Client: Here are the two sequences.

The target, a bacterial NIL domain-containing protein: MSATIRKLTMSFPQKLIREPILHNISMKFGVVFNISRANVNDEMGYLELSLEGTDEALDQAIKYLSERGVTITES

The starting nanobody: EVQLVESGGGLVQPGGSLRLSCTASGMSDGFYYMGWYRQAPGNQRELAATISSEGDTEYADSVKGRFTISRDKNTVYLQMNSLKPEDTAVYYCHLLLLSRSGDIHQYWGQGTQVTVSS

Backbone model:
């Protein structure tokens, strides 16, 4: 069973920057994140990243992030 | 440029202990998470433990109670006790750094082998 890579753009409230939300998806679902571009200002954070995992794990991770207040766009 | 140097891996019998260390050089000031992912042959890399620059820790369920992560400045230690064959993996130091300018940077170490075998 091979891993799939999904490329995402995320935006989120600034307060989430210090929360371990990316580490949690790794821990809970076994996905690996790789950040290609990021910017954080006083109001919000922006990330371009890839997630690697099984399709099922990636679906769960995206749902988890959305439930935490992250706006996600798939590339 | 940031460099991560891991050490402390090796071969150990089940029930044994190892202590990994990872030192980040060239790191700018900022908030960070630093810790270890591990990868067994044929598997995906998985997060084992991480600690923030403020001391908050997170552990995978599979290692809770056996592994302890700690930090001292830009060095992070993973104390691994009661090791099991399923802990056999390459352990990769991982750094997620939020700089004061708002940039986020991700770094990986070269990996250190941990083998638990009788």
């Amino acid at each position: 069973m091979s891993a799939t890579i999904r490329k995402l753009t995320m935006s989120f409230p600034q307060k989430l920057i210090r929360e371990p939300i990316l580490h949690n998806i790794s821990m809970k679902f076994g996905v690996v994140f790789n950040i290609s571009r990021a910017n954080v200002n006083d109001e919000m954070g922006y990330l371009e990243l890839s997630l690697e995992g099984t399709d099922e794990a990636l679906d769960q991770a995206i749902k988890y992030l959305s439930e935490r207040g992250v706006t996600i766009t798939e590339s | 440029e940031v460099q991560l140097v891991e050490s402390g891996g090796g071969l150990v019998q089940p029930g044994g202990s190892l202590r990994l260390s990872c030192t980040a050089s060239g790191m700018s000031d900022g908030f960070y998470y630093m810790g270890w992912y591990r990868q067994a042959p044929g598997n995906q890399r998985e997060l084992a433990a991480t600690i923030s620059s403020e001391g908050d820790t997170e552990y995978a369920d599979s290692v809770k109670g056996r592994f302890t992560i700690s930090r001292d400045k830009n060095t992070v230690y993973l104390q691994m006790n009661s090791l099991k064959p399923e802990d056999t993996a390459v352990y990769y130091c991982h750094l997620l750094l939020l700089s004061r300018s708002g940039d986020i940077h991700q770094y990986w170490g070269q990996g250190t082998q941990v083998t638990v075998s009788s």

Where do they meet?

Consultant: The nanobody covers a helical stretch of the target, including Ile17, Arg18, His23, Ser26 and Met27, and strands bearing Phe33, Ile35, Ala38 and Val40. All three CDRs and some framework residues take part. Numbering is sequential along each chain, with no antibody scheme. Every structure and binding effect here is computed rather than measured.

Client: The first candidate is D103W+Q106M, in CDR3. Asp103 grazes the target's Ala38 and Asn39, while Gln106 hydrogen-bonds to its Asn34 and the backbone of Phe33 and Ile35. How does this compare with the start?

Consultant: It is predicted to fall behind, with no reliable binding mode. Methionine cannot replace those hydrogen bonds, but the bulky tryptophan could also be responsible.

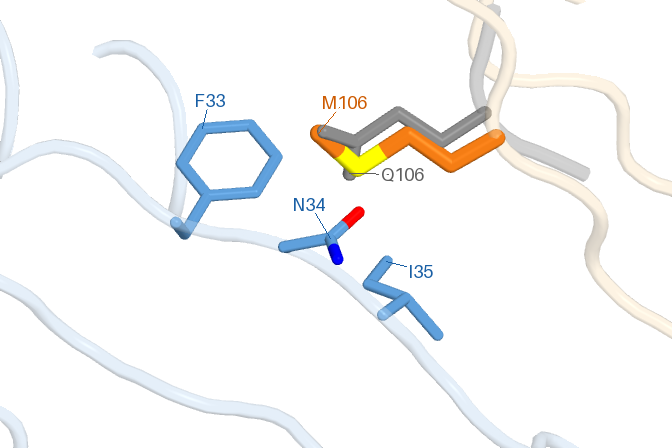
Q106M beside target Phe33, Asn34 and Ile35, with the old side chain gray, the new one orange and the target's residues blue. Each close-up shows one of several predicted models, with close polar atoms joined by dashes; the text goes by what most predictions agree on, which may be fewer bonds.

Client: Glu58, in CDR2, rests against the target's Pro20 and Met27. Is E58M tolerated without loss of affinity?

Consultant: Yes, and predicted affinity improves greatly. Met58 keeps both partners and adds target His23 and Asn24, while binder Gln44 gains a hydrogen bond to the target's Gly30 backbone. A flexible, nonpolar chain probably suits this patch better than a charge. This becomes the best design so far.

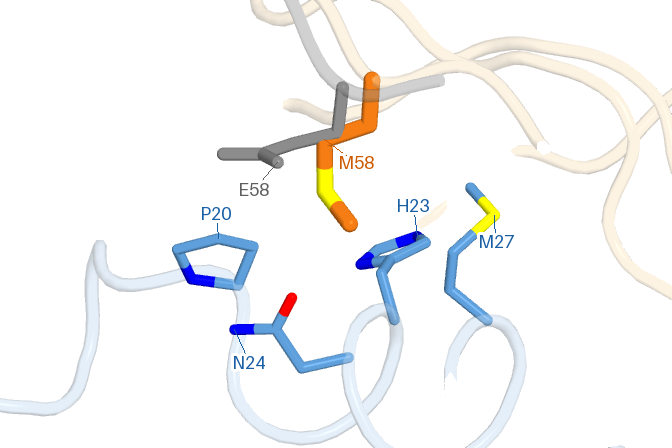
E58M with target Pro20, His23, Asn24 and Met27.

Client: Tyr33, in CDR1, lies against the target's Pro20 and His23. Is binding better after Y33D, or not?

Consultant: Not. It is predicted to be much worse. Asp33 retains only His23, and contacts shift elsewhere too. A short acid probably cannot replace a broad ring against proline.

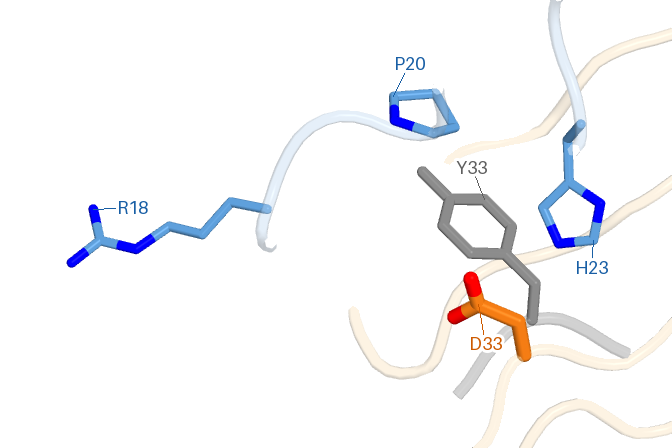
Y33D with target Arg18, Pro20 and His23.

Client: Phe31 in CDR1 touches the target's Arg18, and Thr50 in CDR2 its His23. How does F31M+T50H stack up?

Consultant: Far behind the best design so far, in the prediction. Both partners remain and Met31 adds target Ile17, but binder Met58 loses Pro20 and Asn24. Histidine may crowd that area, though the edits cannot be separated.

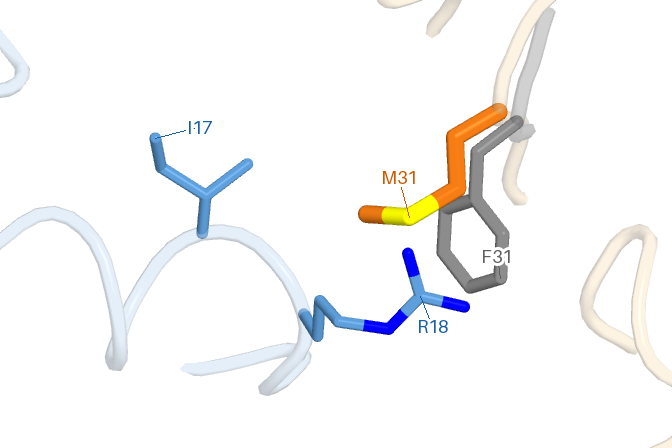
F31M with target Ile17 and Arg18.

Client: In CDR3, Gly102 makes a backbone hydrogen bond with the target's Val40, and Ile104 touches its Ala38 and Val40. Is G102L+I104L tolerated?

Consultant: Yes, and computed affinity improves, so both edits carry forward. Leu102 lies against target Val40 and Asn41, and Leu104 against Ile35, Ala38 and Leu47. Wider nonpolar coverage may outweigh the lost hydrogen bond.

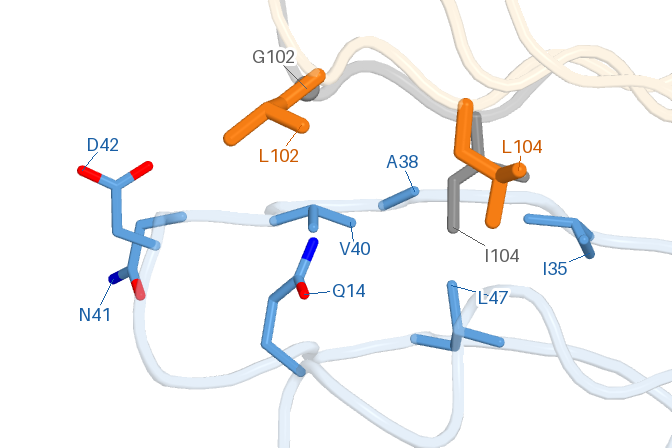
G102L+I104L with target Ile35, Ala38, Val40, Asn41 and Leu47.

Client: Does L102G, removing that side chain from the target's Val40 and Asn41, make binding better?

Consultant: No, it is predicted to be worse. Glycine only brushes Val40. This isolates a contribution from Leu102, probably through packing, but leaves the value of I104L alone unknown.

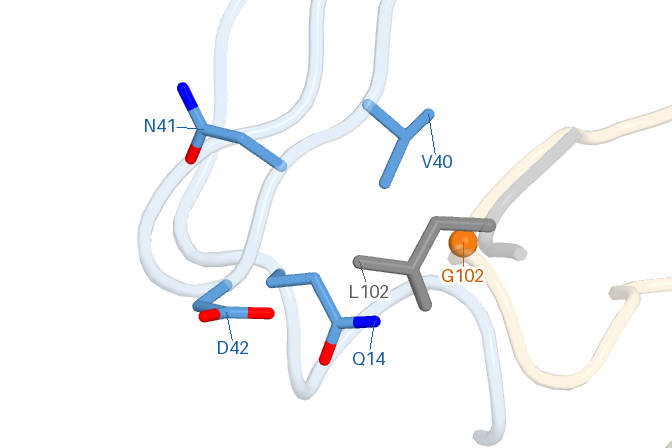
L102G with target Gln14, Val40, Asn41 and Asp42.

Client: Tyr33 and Thr50 both touch the target's His23, and Tyr33 also covers its Pro20. Where does Y33I+T50Q stand?

Consultant: Far behind in predicted binding, without a dependable placement on the target. Losing the ring could explain it, but so could the longer side chain at binder position 50.

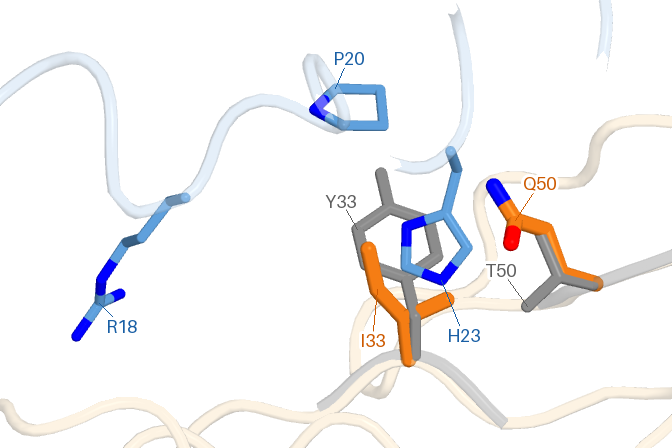
Y33I+T50Q laid onto the earlier design's pose, with target Arg18, Pro20 and His23.

Client: Gln106 hydrogen-bonds to the backbone of the target's Phe33 and Ile35. Is Q106L tolerated?

Consultant: No, much of the predicted affinity is lost. Leucine touches target Phe33, Asn34 and Ile35, but has no amide to satisfy their backbone groups. That suggests polar pairing matters here, which also fits the earlier candidate containing Q106M.

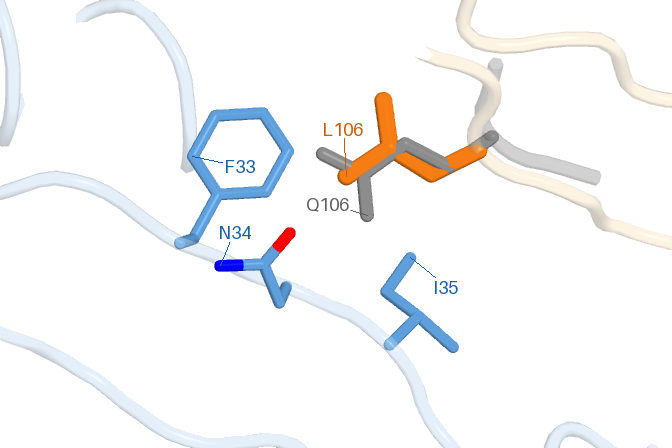
Q106L with target Phe33, Asn34 and Ile35.

Client: His94, at the base of CDR3, sits against the target's Phe33. Is binding better after H94L?

Consultant: No, it is modelled as far worse. Leu94 still meets Phe33. Binder Tyr37 gains a hydrogen bond to target His23, while Gln44 loses its bond to Gly30. The flat ring may help seat the nanobody, but the contacts give no clear explanation.

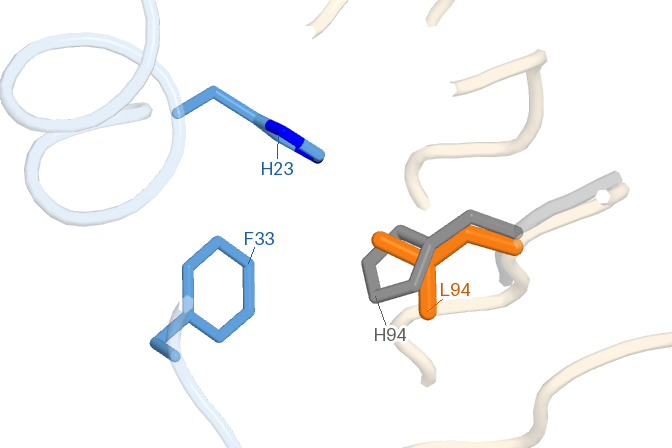
H94L with target His23 and Phe33.

Client: How does Y33E compare, replacing the ring that rests on the target's Pro20 and His23?

Consultant: It is predicted to trail badly, and no convincing complex emerges. An acid longer than aspartate evidently doesn't help. Every replacement tried here removes the aromatic ring, the likely common cause.

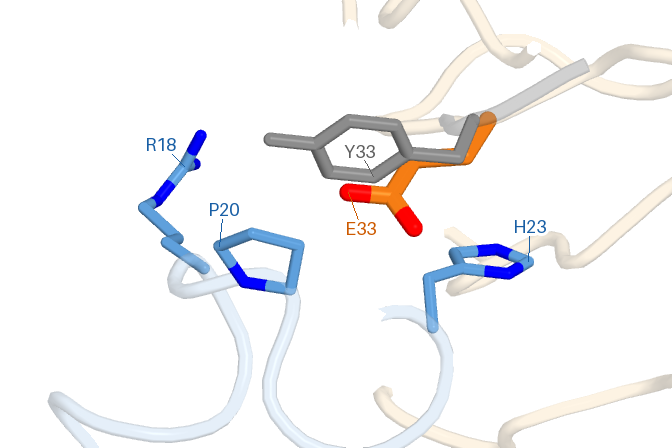
Y33E with target Arg18, Pro20 and His23.

Client: Is F31L+T50D tolerated, where Phe31 meets the target's Arg18 and Thr50 its His23?

Consultant: No, predicted affinity drops sharply. Both contacts persist, and binder Tyr33 regains a hydrogen bond to the Arg18 backbone, but Met58 loses target Asn24. The missing ring or a partly buried charge could be the cost.

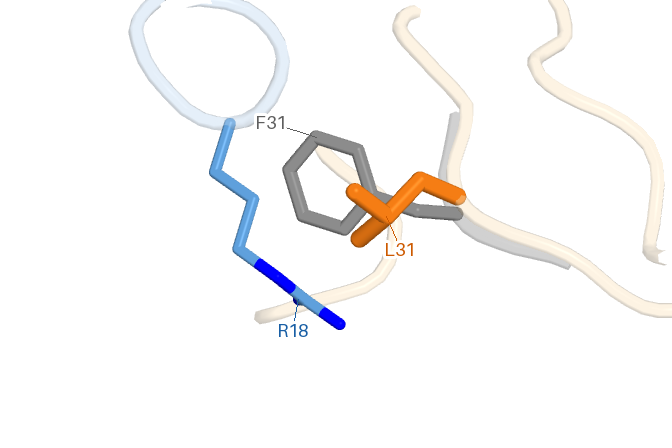
F31L with target Arg18.

Client: Tyr59, in CDR2, only skims the target's Met27. Does Y59L improve binding?

Consultant: No, predicted binding is about unchanged. Leucine is just as marginal against Met27, so this position probably contributes little. Tyr59 stays.

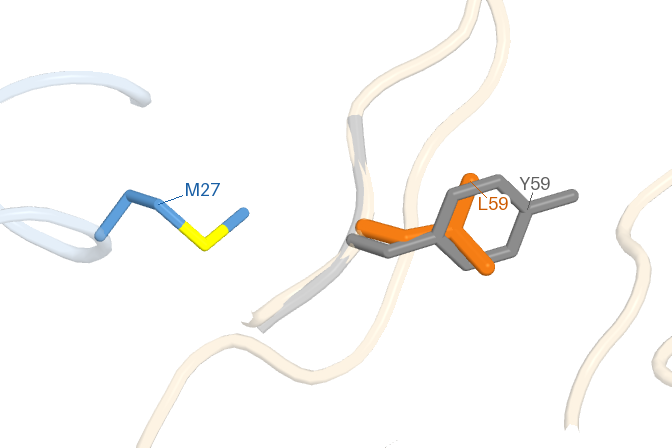
Y59L with target Met27.

Client: Leu104 contacts the target's Ile35, Ala38 and Leu47. How does L104E stack up?

Consultant: Far behind, by prediction. Glutamate finds no lasting partner, and binder Leu102 loses target Val40 and Asn41. A charge probably fits this nonpolar patch poorly and unsettles the neighboring loop.

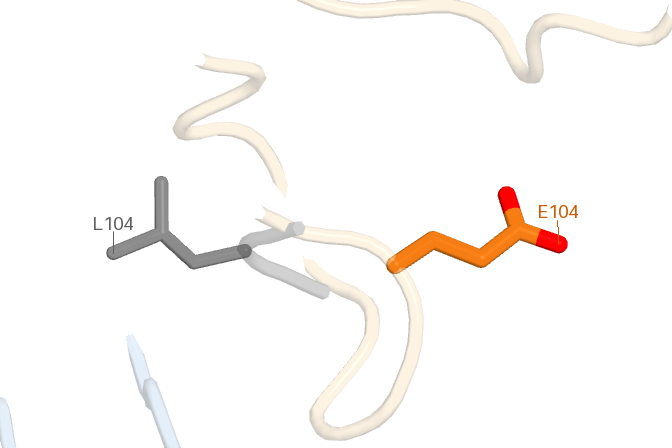
L104E, with the old binder laid onto the new pose.

Client: Leu97, in CDR3, has no persistent contact with the target. Is L97Y tolerated?

Consultant: Yes, and predicted affinity even improves, making this the best design so far. Tyr97 doesn't engage the target either, so contacts don't explain the gain. It might support the loop's shape.

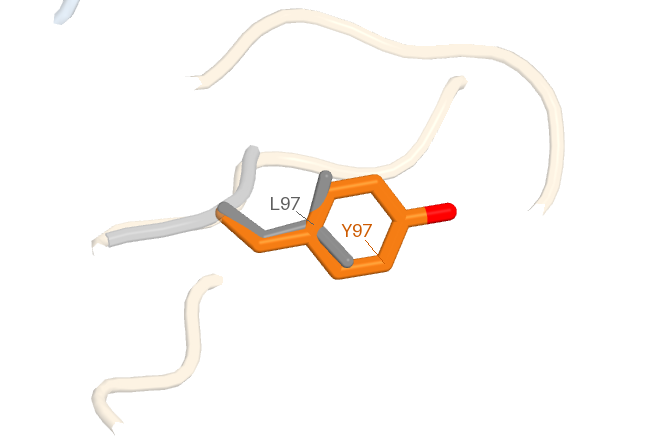
L97Y on the binder, with no target residue close enough to draw.

Client: Phe31 still touches the target's Arg18, and Leu104 now touches just its Ala38. Is binding better after F31L+L104P?

Consultant: No, it is expected to be much worse. Leu31 keeps Arg18, but Pro104 disengages and binder Leu102 loses target Val40. A salt bridge from binder Glu54 to Arg18 appears without rescuing it. Proline may distort CDR3, though F31L could share the blame.

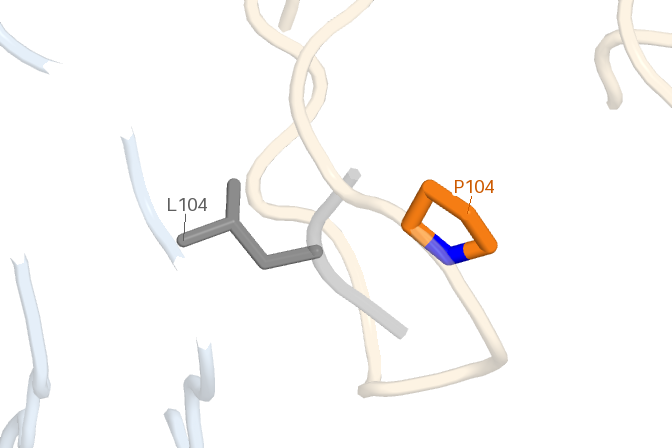
L104P, with the old binder laid onto the new pose.

Client: His105, in CDR3, makes no regular target contact. How does H105S compare?

Consultant: Roughly level in the prediction, so His105 stays. Serine also remains clear of the target, and binder Leu96 loses target Phe33 at little apparent cost.

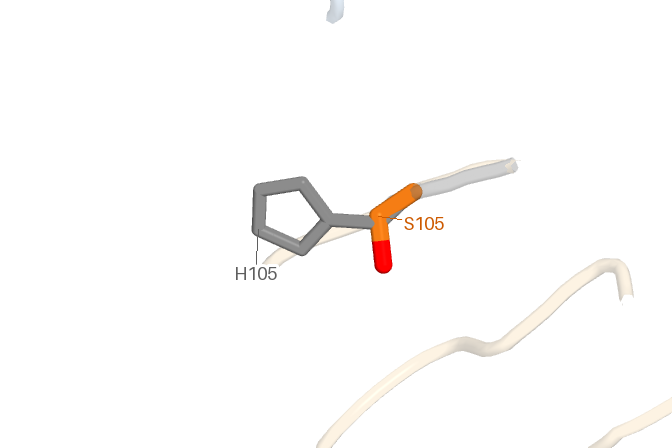
H105S on the binder, with no target residue close enough to draw.

Client: Glu54, in CDR2, starts out salt-bridged to the target's Arg18 but has no stable partner in the best design so far. Is E54D tolerated?

Consultant: Yes, with predicted affinity about unchanged. The shorter acid finds no partner either, which probably explains it. Glu54 stays.

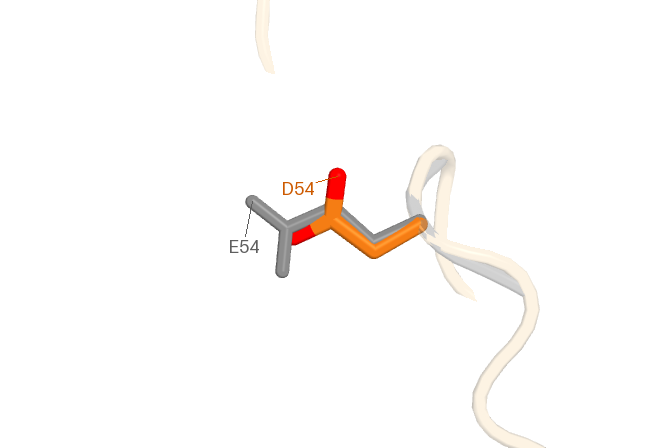
E54D on the binder, with no target residue close enough to draw.

Client: Ser28, in CDR1, has no consistent target contact. Is binding better after S28T?

Consultant: Not better; it is computed to be about the same. Threonine's extra methyl group doesn't engage the target, and Ser28 stays.

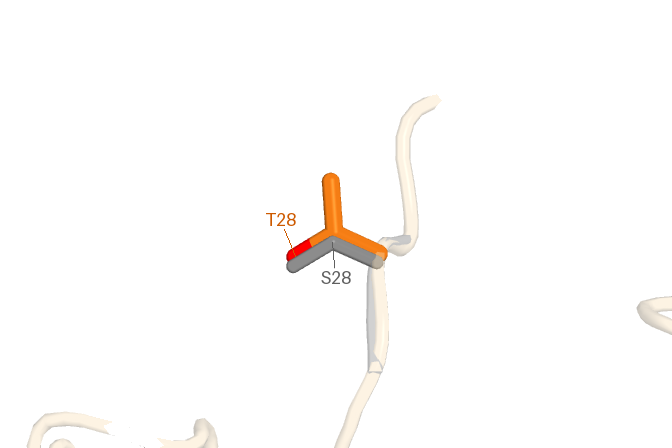
S28T on the binder, with no target residue close enough to draw.

Client: Which design comes out best overall?

Consultant: The one carrying E58M+L97Y+G102L+I104L. It is predicted to bind far better than the start, with a confidently modelled interface.

Its sequence is: EVQLVESGGGLVQPGGSLRLSCTASGMSDGFYYMGWYRQAPGNQRELAATISSEGDTMYADSVKGRFTISRDKNTVYLQMNSLKPEDTAVYYCHLLYLSRSLDLHQYWGQGTQVTVSS

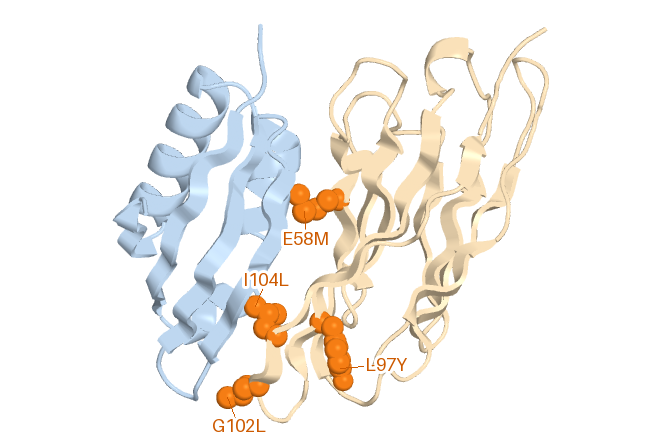
The whole final complex, with the target pale blue, the binder pale orange and the side chains that differ from the start as orange spheres.

Client: So what does this target want from a binder?

Consultant: On the helical side, the predictions favor an aromatic ring at binder position 33 against target Pro20 and His23, and a flexible, nonpolar methionine at 58 reaching from Pro20 to Met27. Phe31 and Thr50 look worth keeping, though they change only in paired edits.

Along the strands, they favor Gln106's amide for the backbone of target Phe33 and Ile35, His94 against Phe33, and nonpolar side chains at binder positions 102 and 104 near Val40 and Ala38. Tyr97 helps for reasons the contacts don't show. Framework Tyr37, Gln44, Leu47 and Trp108 also line the interface but go untested, while the edits at binder positions 28, 54, 59 and 105 matter little.

The predictions argue against acids at binder positions 33, 58 and 104, glycine at 102, and leucine at 94 or 106. Nonpolar side chains are favored where the target offers nonpolar surface, and a hydrogen-bonding partner where it exposes its backbone.